Fitting a nanobody to the PAH domain of yeast SIN3

A hydrophobic surface between helices, bordered by lysines, poses a double problem: a binder must cover the nonpolar side chains while accommodating the charges beside them. The target here was such a site, on the PAH domain of the transcriptional regulatory protein SIN3 from Saccharomyces cerevisiae. All structures were computed, and every effect on binding was estimated from those modelled interfaces rather than measured.

Target sequence: RPLNVKDALSYLEQVKFQFSSRPDIYNLFLDIMKDFKSQAIDTPGVIERVSTLFRGYPILIQGFNTFLPQG

Starting nanobody: QVQLVESGGGLVQPGGSLRLSCAASGFTIGSYLMNWVRQPPGKGLEWVSGIEPDDGSEVYADSVEGRFTIIRDNDKKMVYLQMTSLKTEDTAVYYCAKDEYGPFSVMSGDFDHEGQGTQVTVSS

Modelled complex:
């Protein structure tokens, strides 16, 4: 099924939990999402930025990729 | 032109109830994910509830589940938020939002709201 708002909230909780001692990382993720929503960056760009931000946490990178457009 | 006008806010005591209204125009509300979001004092936007375009499935943030009910009336072009068991933590400006981006609006914390919002204050 298509991922919805509840799925996104669950993912954000996972990110917030993983970086509970690093709220700067969580806030940077939100900034990346704002840039992607506003089309300031494209899909390859958002993949690169999220992968860099979450380096060492492949489950979070994989979880993010499930929200990306198939096209 | 898309317009969303929120109303129904006010001052209530903890444990109280309130129903917010969102009058929509310029689009078919049943065709979009319609959301309530709120902005507590000094904080960013927080998603509260949404109602899906297909089957009208309701989704809620964990903090409000069991206490709030989202309602859509396609004929009157209205979305409501029935709030019960209100807590001081529910104090915020509440906005109705038409969503075109779904999960990415949530992950950005940035919803496309156009109204002035309606103030809900829960205080003794």
């Amino acid at each position: 099924r298509p991922l919805n708002v509840k799925d996104a909230l669950s993912y954000l909780e996972q990110v917030k939990f993983q970086f509970s001692s690093r709220p700067d990382i969580y806030n940077l993720f939100l900034d990346i999402m704002k840039d992607f929503k506003s089309q300031a960056i494209d899909t390859p760009g958002v993949i690169e930025r999220v992968s860099t931000l979450f380096r060492g946490y492949p489950i979070l990178i994989q979880g993010f990729n499930t929200f990306l457009p198939q096209g | 032109q898309v317009q969303l006008v929120e109303s129904g806010g006010g001052l209530v005591q903890p444990g109280g109830s309130l129903r917010l209204s969102c009058a929509a125009s310029g689009f078919t509300i049943g065709s979009y994910l319609m959301n309530w979001v709120r902005q507590p004092p000094g904080k960013g936007l927080e998603w509260v509830s949404g109602i899906e375009p297909d089957d009208g499935s309701e989704v809620y943030a964990d903090s409000v589940e069991g206490r709030f009910t989202i309602i859509r009336d396609n004929d009157k072009k209205m979305v409501y938020l029935q709030m019960t068991s209100l807590k001081t933590e529910d104090t915020a400006v509440y906005y109705c939002a038409k969503d075109e981006y779904g999960p990415f609006s949530v992950m950005s914390g940035d919803f496309d709201h156009e109204g002035q919002g309606t103030q809900v204050t829960v205080s003794s």

Residues were numbered sequentially along each chain, not by an antibody scheme. In the starting design, the first lead, binder Phe104 lay against target Phe36, Phe64, Phe67 and Leu68, and binder Met107 against target Tyr11, Leu12, Phe29, Met33 and Phe67. Binder Trp47 and Val106 covered target Val5 and Leu9. Salt bridges joined binder Asp62 and Glu65 to target Lys6, and binder Asp112 to target Lys37. All mutations were made in the binder, each time on the current lead.

The first candidate combined Met107→Leu, Ser108→Trp and Asp112→Thr, and predicted affinity decreased sharply. No reliable complex emerged, so the new contacts were unknown. Binder Ser108 had rested against target Met33 and Lys34, where tryptophan may have been too bulky, and threonine lacked the charge for a salt bridge to target Lys37.

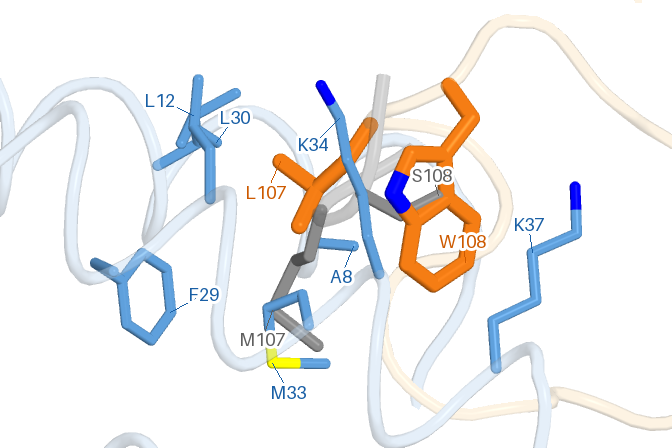
Met107→Leu and Ser108→Trp near target Phe29, Met33 and Lys34, with old side chains gray, new ones orange and target residues blue. Each close-up shows one of several predicted models, with close polar atoms joined by dashes; a bond that most other predictions lack is treated as absent in the text.

With Phe104→Pro, Met107→Phe and Asp112→Leu, predicted binding was much weaker. The binder could not be placed with confidence. Proline removed the ring that had met target Phe36, Phe64 and Phe67, while leucine removed a charge facing target Lys37. Either loss could have mattered, but no mutation was isolated.

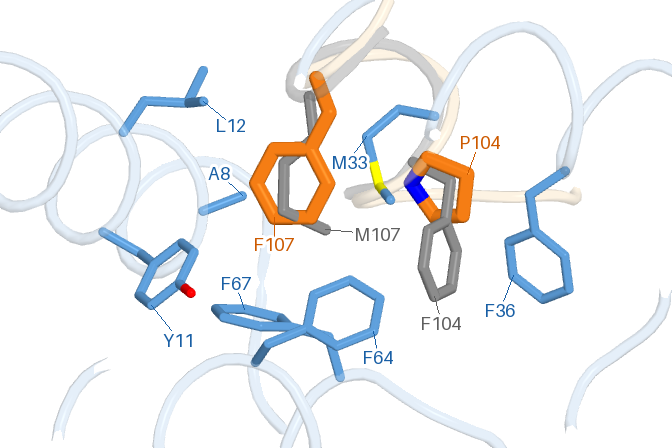
Met107→Phe and Phe104→Pro beside target Tyr11, Phe36, Phe64 and Phe67.

Ser31→Asn and Glu58→Ile left predicted affinity about the same. Neither position touched the target consistently, before or after. Elsewhere, binder Asp99 gained a salt bridge to target Lys37 and binder Tyr60 lost a backbone hydrogen bond to target Lys6, possibly an even trade. Neither mutation was kept.

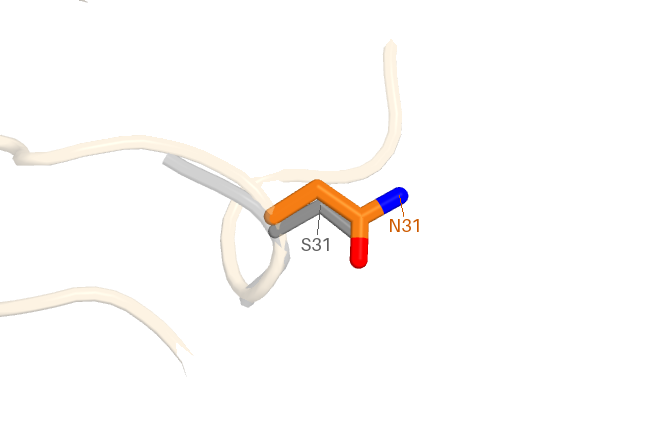
Ser31→Asn, with the old binder laid onto the new pose and no target residue close enough to draw.

The candidate carrying Leu33→Met, Tyr101→Asp and Phe104→Met showed essentially unchanged predicted binding. Binder Met104 retained phenylalanine's partners and added target Met33, suggesting that a flexible hydrophobic chain could serve there. The binder's own Met33 settled against target Val5, but its Asp101 lost tyrosine's contact with target Lys37, and the salt bridges to target Lys6 disappeared. The starting design remained the current lead.

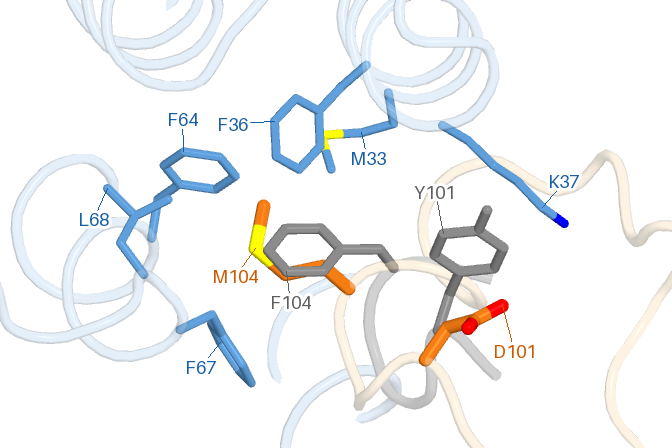
Phe104→Met and Tyr101→Asp with target Phe36, Lys37, Phe64 and Phe67.

Met107→Phe was paired with Asp110→Glu, and predicted affinity increased. The ring kept methionine's partners and also reached target Ala8 and Phe64, apparently filling the hydrophobic pocket more fully. Glutamate, one methylene longer than aspartate, preserved the backbone hydrogen bond to target Lys37 and leaned against target Lys34. Either could have contributed, and both entered the current lead.

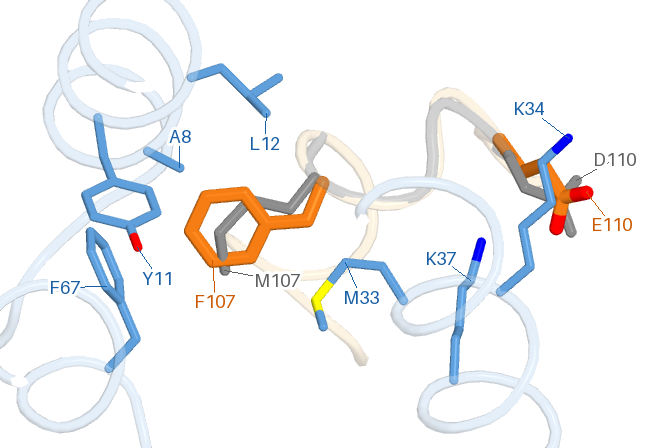
Met107→Phe and Asp110→Glu among target Ala8, Tyr11, Lys34 and Lys37.

Gly102→Asn with Phe107→Met made predicted binding far weaker. There was no trustworthy pose to inspect. Binder Gly102 had only grazed target Val5, but glycine allows backbone shapes that most residues resist, so replacing it may have disturbed the loop. The aromatic ring at binder position 107 was gone as well.

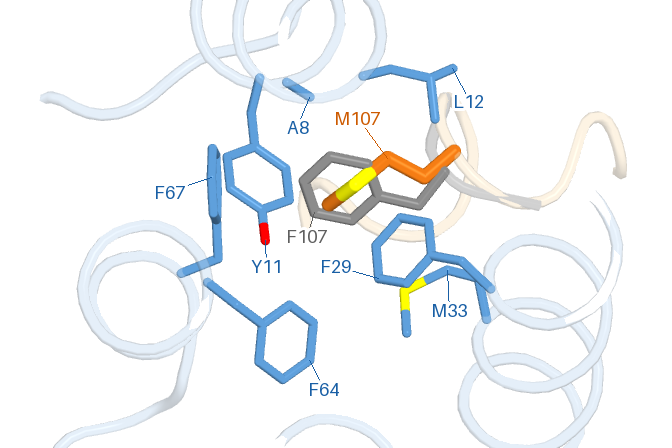
Phe107→Met near target Ala8, Tyr11, Phe29 and Phe64.

After Val106→Phe and Glu110→Gln, predicted affinity was much lower. The complex was too uncertain to reveal contacts. Valine had sat against target Val5, Ala8, Leu9 and Leu12, a helix face that perhaps left no room for a ring. Glutamine also removed a negative charge near target Lys34 and Lys37.

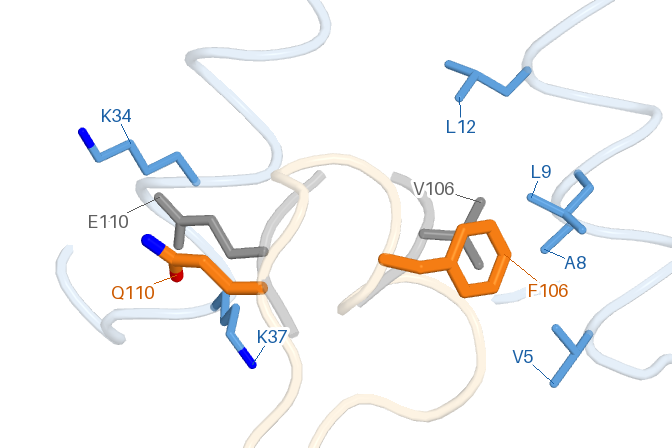
Val106→Phe and Glu110→Gln beside target Val5, Leu9, Lys34 and Lys37.

Ser31→Asn, Val106→Ile and Gly109→Gln together gave stronger predicted binding. Binder Gln109 reached target Leu12 and Leu30, where glycine had made no lasting contact, plausibly by laying its methylenes against the leucines. Isoleucine held target Val5, Ala8 and Leu9, although binder positions 106 and 107 both gave up target Leu12. Binder Asn31 stayed off the interface. The individual contributions were not separated, and all three mutations were carried forward.

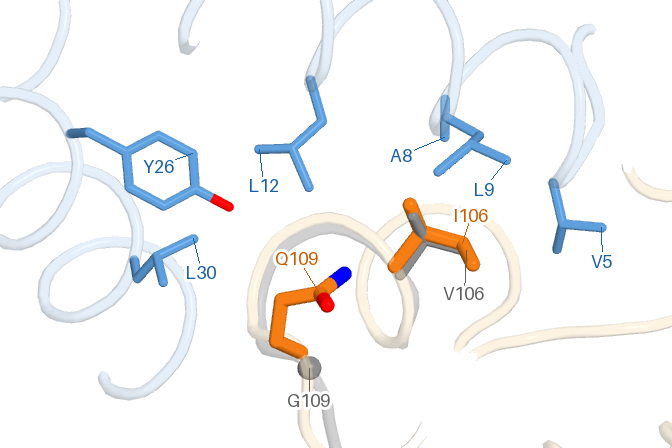
Val106→Ile and Gly109→Gln with target Val5, Leu9, Leu12 and Leu30.

A candidate with Gly102→Asn, Phe107→Met and Glu110→Asp had lower predicted affinity. Asparagine made no stable contact, methionine missed target Phe64, and binder Phe104 lost target Met33. New salt bridges, from binder Asp110 to target Lys34 and binder Asp99 to target Lys37, apparently did not make up for the reduced hydrophobic packing.

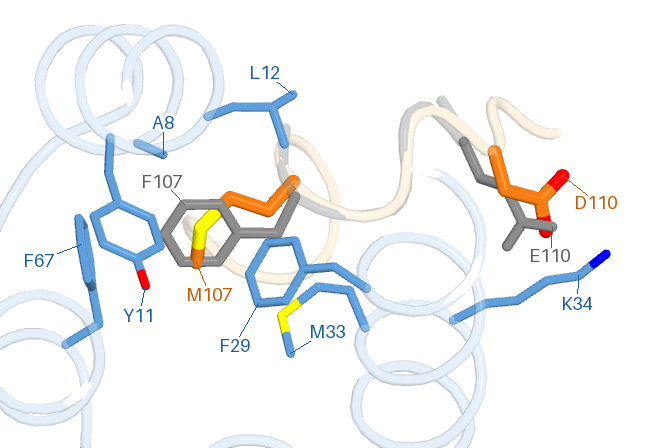
Phe107→Met and Glu110→Asp near target Tyr11, Phe29, Met33 and Lys34.

Phe107→Ile and Glu110→Asp brought a large decrease in predicted affinity. Isoleucine lost target Met33 and Phe64, and binder Phe104 slipped off target Phe67, although binder Asp112 formed a salt bridge with target Lys37. A short side chain branched next to the backbone may have been poorly shaped for this pocket.

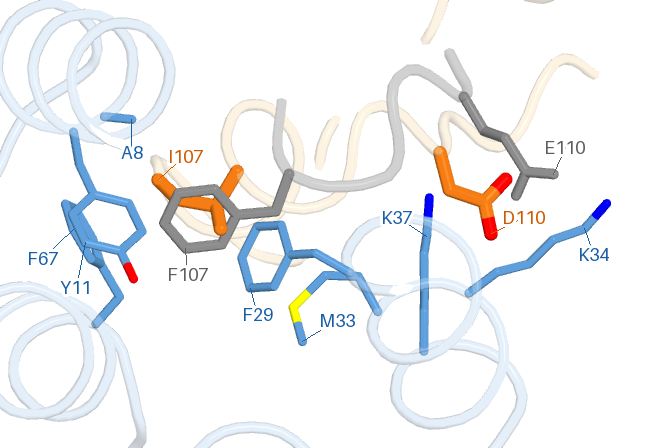
Phe107→Ile and Glu110→Asp beside target Phe29, Met33, Lys37 and Phe67.

With Tyr101→Lys, Phe107→Met and Glu110→Asp, predicted binding was probably weaker. The new lysine still touched target Lys37, but brought a like charge to it. Aspartate formed a salt bridge with that same residue. Meanwhile binder positions 104 and 107 both lost target Phe64, and binder Gln109 lost target Leu30, again suggesting thinner hydrophobic coverage.

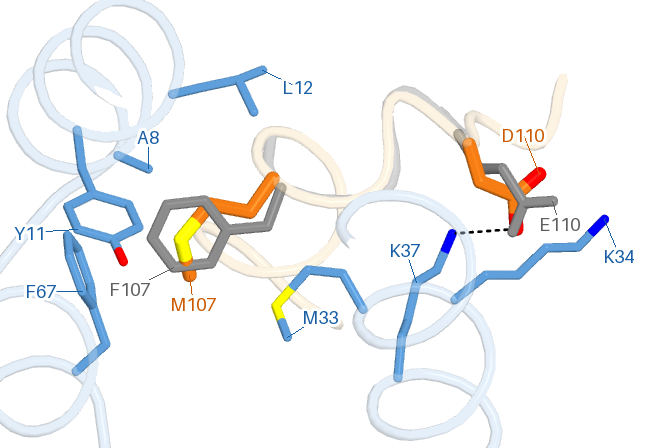
Phe107→Met and Glu110→Asp among target Tyr11, Met33, Lys34 and Lys37.

Ile106→Val, Phe107→Met and Glu110→Asp restored three starting residues, and predicted affinity decreased. Valine kept isoleucine's partners, whereas methionine again fell short of target Phe64. Binder Asp110 and Asp112 both gained salt bridges to target Lys37, so extra charge pairing once more seemed insufficient. The current lead stayed in place.

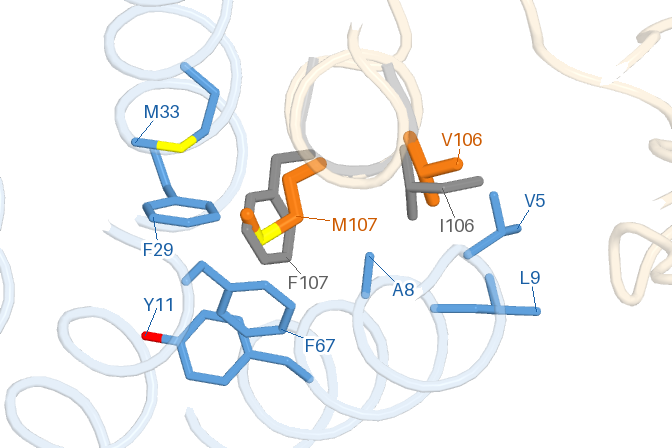
Phe107→Met and Ile106→Val with target Val5, Leu9, Tyr11 and Phe29.

Phe104→Trp and Phe107→Trp resulted in far lower predicted affinity. Both indoles kept the old partners and added others, and binder Trp107 formed a hydrogen bond to the backbone of target Ala8. Binder Gln109 lost target Leu30, but the contacts did not explain so large a drop. Two enlarged rings may have crowded the site.

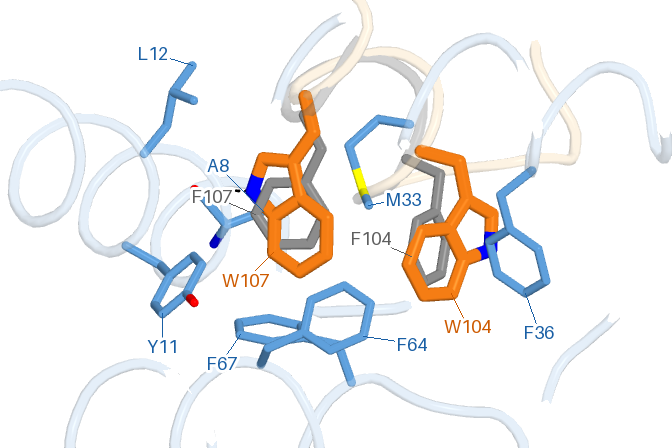
Phe107→Trp and Phe104→Trp near target Ala8, Phe36, Phe64 and Phe67.

For Pro103→Ser with Ile106→Tyr, predicted binding was much weaker. No dependable binding arrangement was found. Proline had touched target Ala8 and Phe67, a nonpolar patch likely less suited to serine. Tyrosine, like phenylalanine before it, may have been too large for the surface formed by target Val5, Ala8 and Leu9.

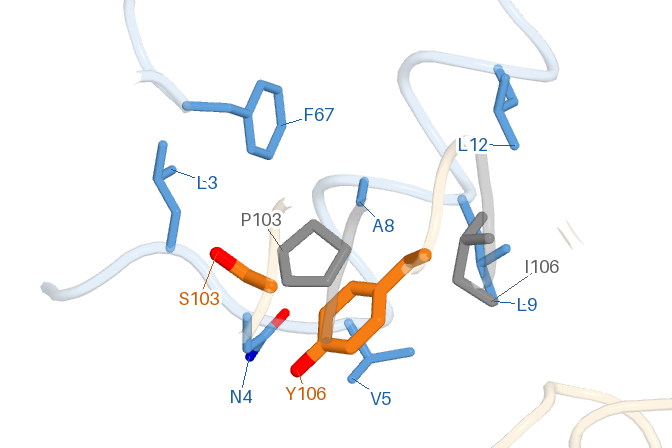
Ile106→Tyr and Pro103→Ser beside target Val5, Ala8, Leu9 and Phe67.

Pro103→Phe and Phe107→Leu yielded slightly higher predicted affinity. Binder Phe103 kept target Ala8 and Phe67 and extended over target Leu3, Asn4 and Val5. Leucine retained target Ala8, Tyr11, Met33 and Phe67 but gave up target Phe29 and Phe64. Broader coverage at one position may have offset the loss at the other, and this candidate became the current lead. Leucine had also appeared in the first candidate, so its effect probably depended on the accompanying residues.

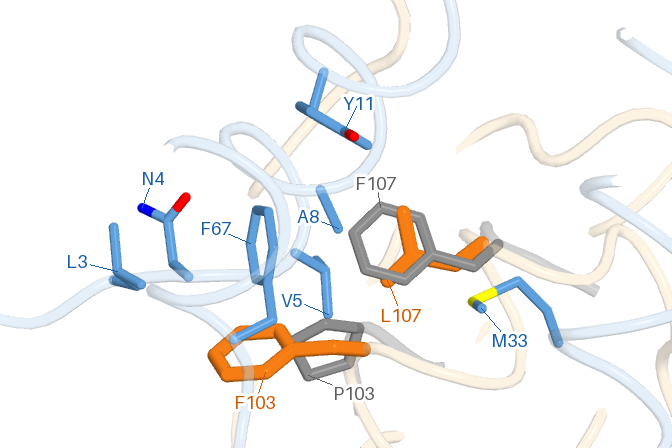
Phe107→Leu and Pro103→Phe among target Leu3, Val5, Tyr11 and Phe67.

When Leu33→Tyr was combined with Phe103→Val, predicted affinity decreased. Tyrosine made firmer contact with target Val5 than leucine had, but valine no longer reached target Leu3 or Val5. This supported the value of a ring at binder position 103, though the tyrosine could also have carried a cost.

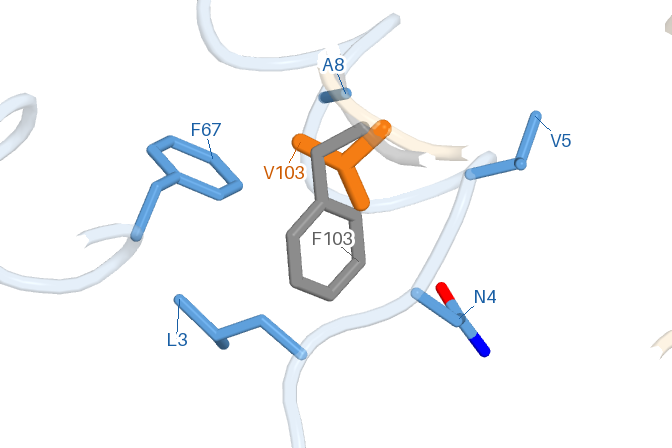
Phe103→Val with target Leu3, Asn4, Val5, Ala8 and Phe67.

Leu107→Ile and Glu110→Asp left predicted binding far weaker. The binder's placement was too uncertain to interpret. Glutamate had touched target Lys34 and held target Lys37 through a salt bridge and a backbone hydrogen bond, but aspartate had managed the same in earlier candidates. That pointed tentatively to isoleucine's branching, although it was never tested without aspartate.

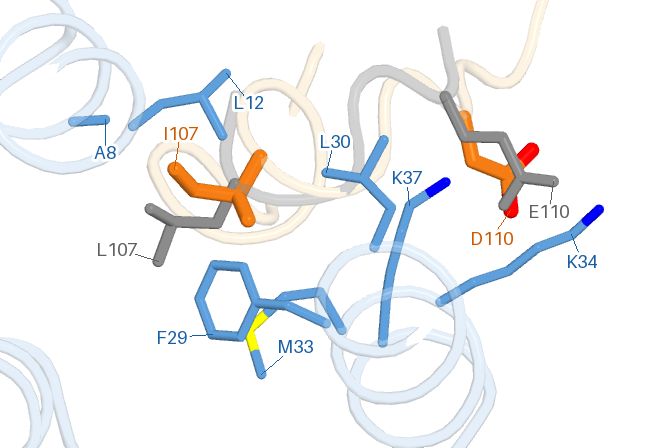
Leu107→Ile and Glu110→Asp near target Ala8, Met33, Lys34 and Lys37.

The best design overall carried Ser31→Asn, Pro103→Phe, Val106→Ile, Met107→Leu, Gly109→Gln and Asp110→Glu. Its predicted affinity was far higher than that of the starting nanobody, and its interface was modelled with moderate confidence.

Final nanobody: QVQLVESGGGLVQPGGSLRLSCAASGFTIGNYLMNWVRQPPGKGLEWVSGIEPDDGSEVYADSVEGRFTIIRDNDKKMVYLQMTSLKTEDTAVYYCAKDEYGFFSILSQEFDHEGQGTQVTVSS

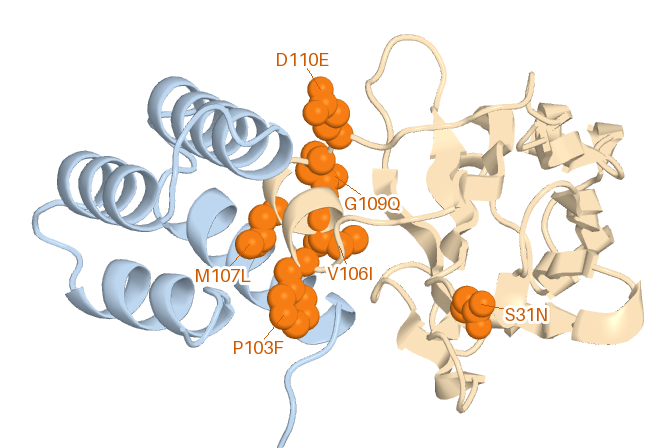
The whole final complex, with the target pale blue, the binder pale orange and side chains that differ from the start as orange spheres.

The predictions favored a binder whose loop at positions 103 to 110 presented hydrophobic side chains of well-matched size. They preferred phenylalanine at 103, spanning target Leu3 to Phe67, and phenylalanine, or possibly methionine, at 104 against the target's aromatic cluster. Binder position 106 suited a compact aliphatic residue such as isoleucine, and 107 suited phenylalanine, or leucine when 103 carried a ring. Around this core, the favored design placed binder Gln109 on target Leu12 and Leu30 and binder Glu110 by target Lys34 and Lys37. It also retained binder Trp47 on target Val5 and Leu9, and binder Asp62 and Glu65 opposite target Lys6.

The predictions disfavored candidates with aromatic residues at binder position 106, isoleucine at 107, proline at 104, asparagine at 102, or tryptophan at 108 or at both 104 and 107, though each change came with others. Above all, they favored well-fitted hydrophobic coverage, which neither sheer bulk nor added salt bridges appeared to replace.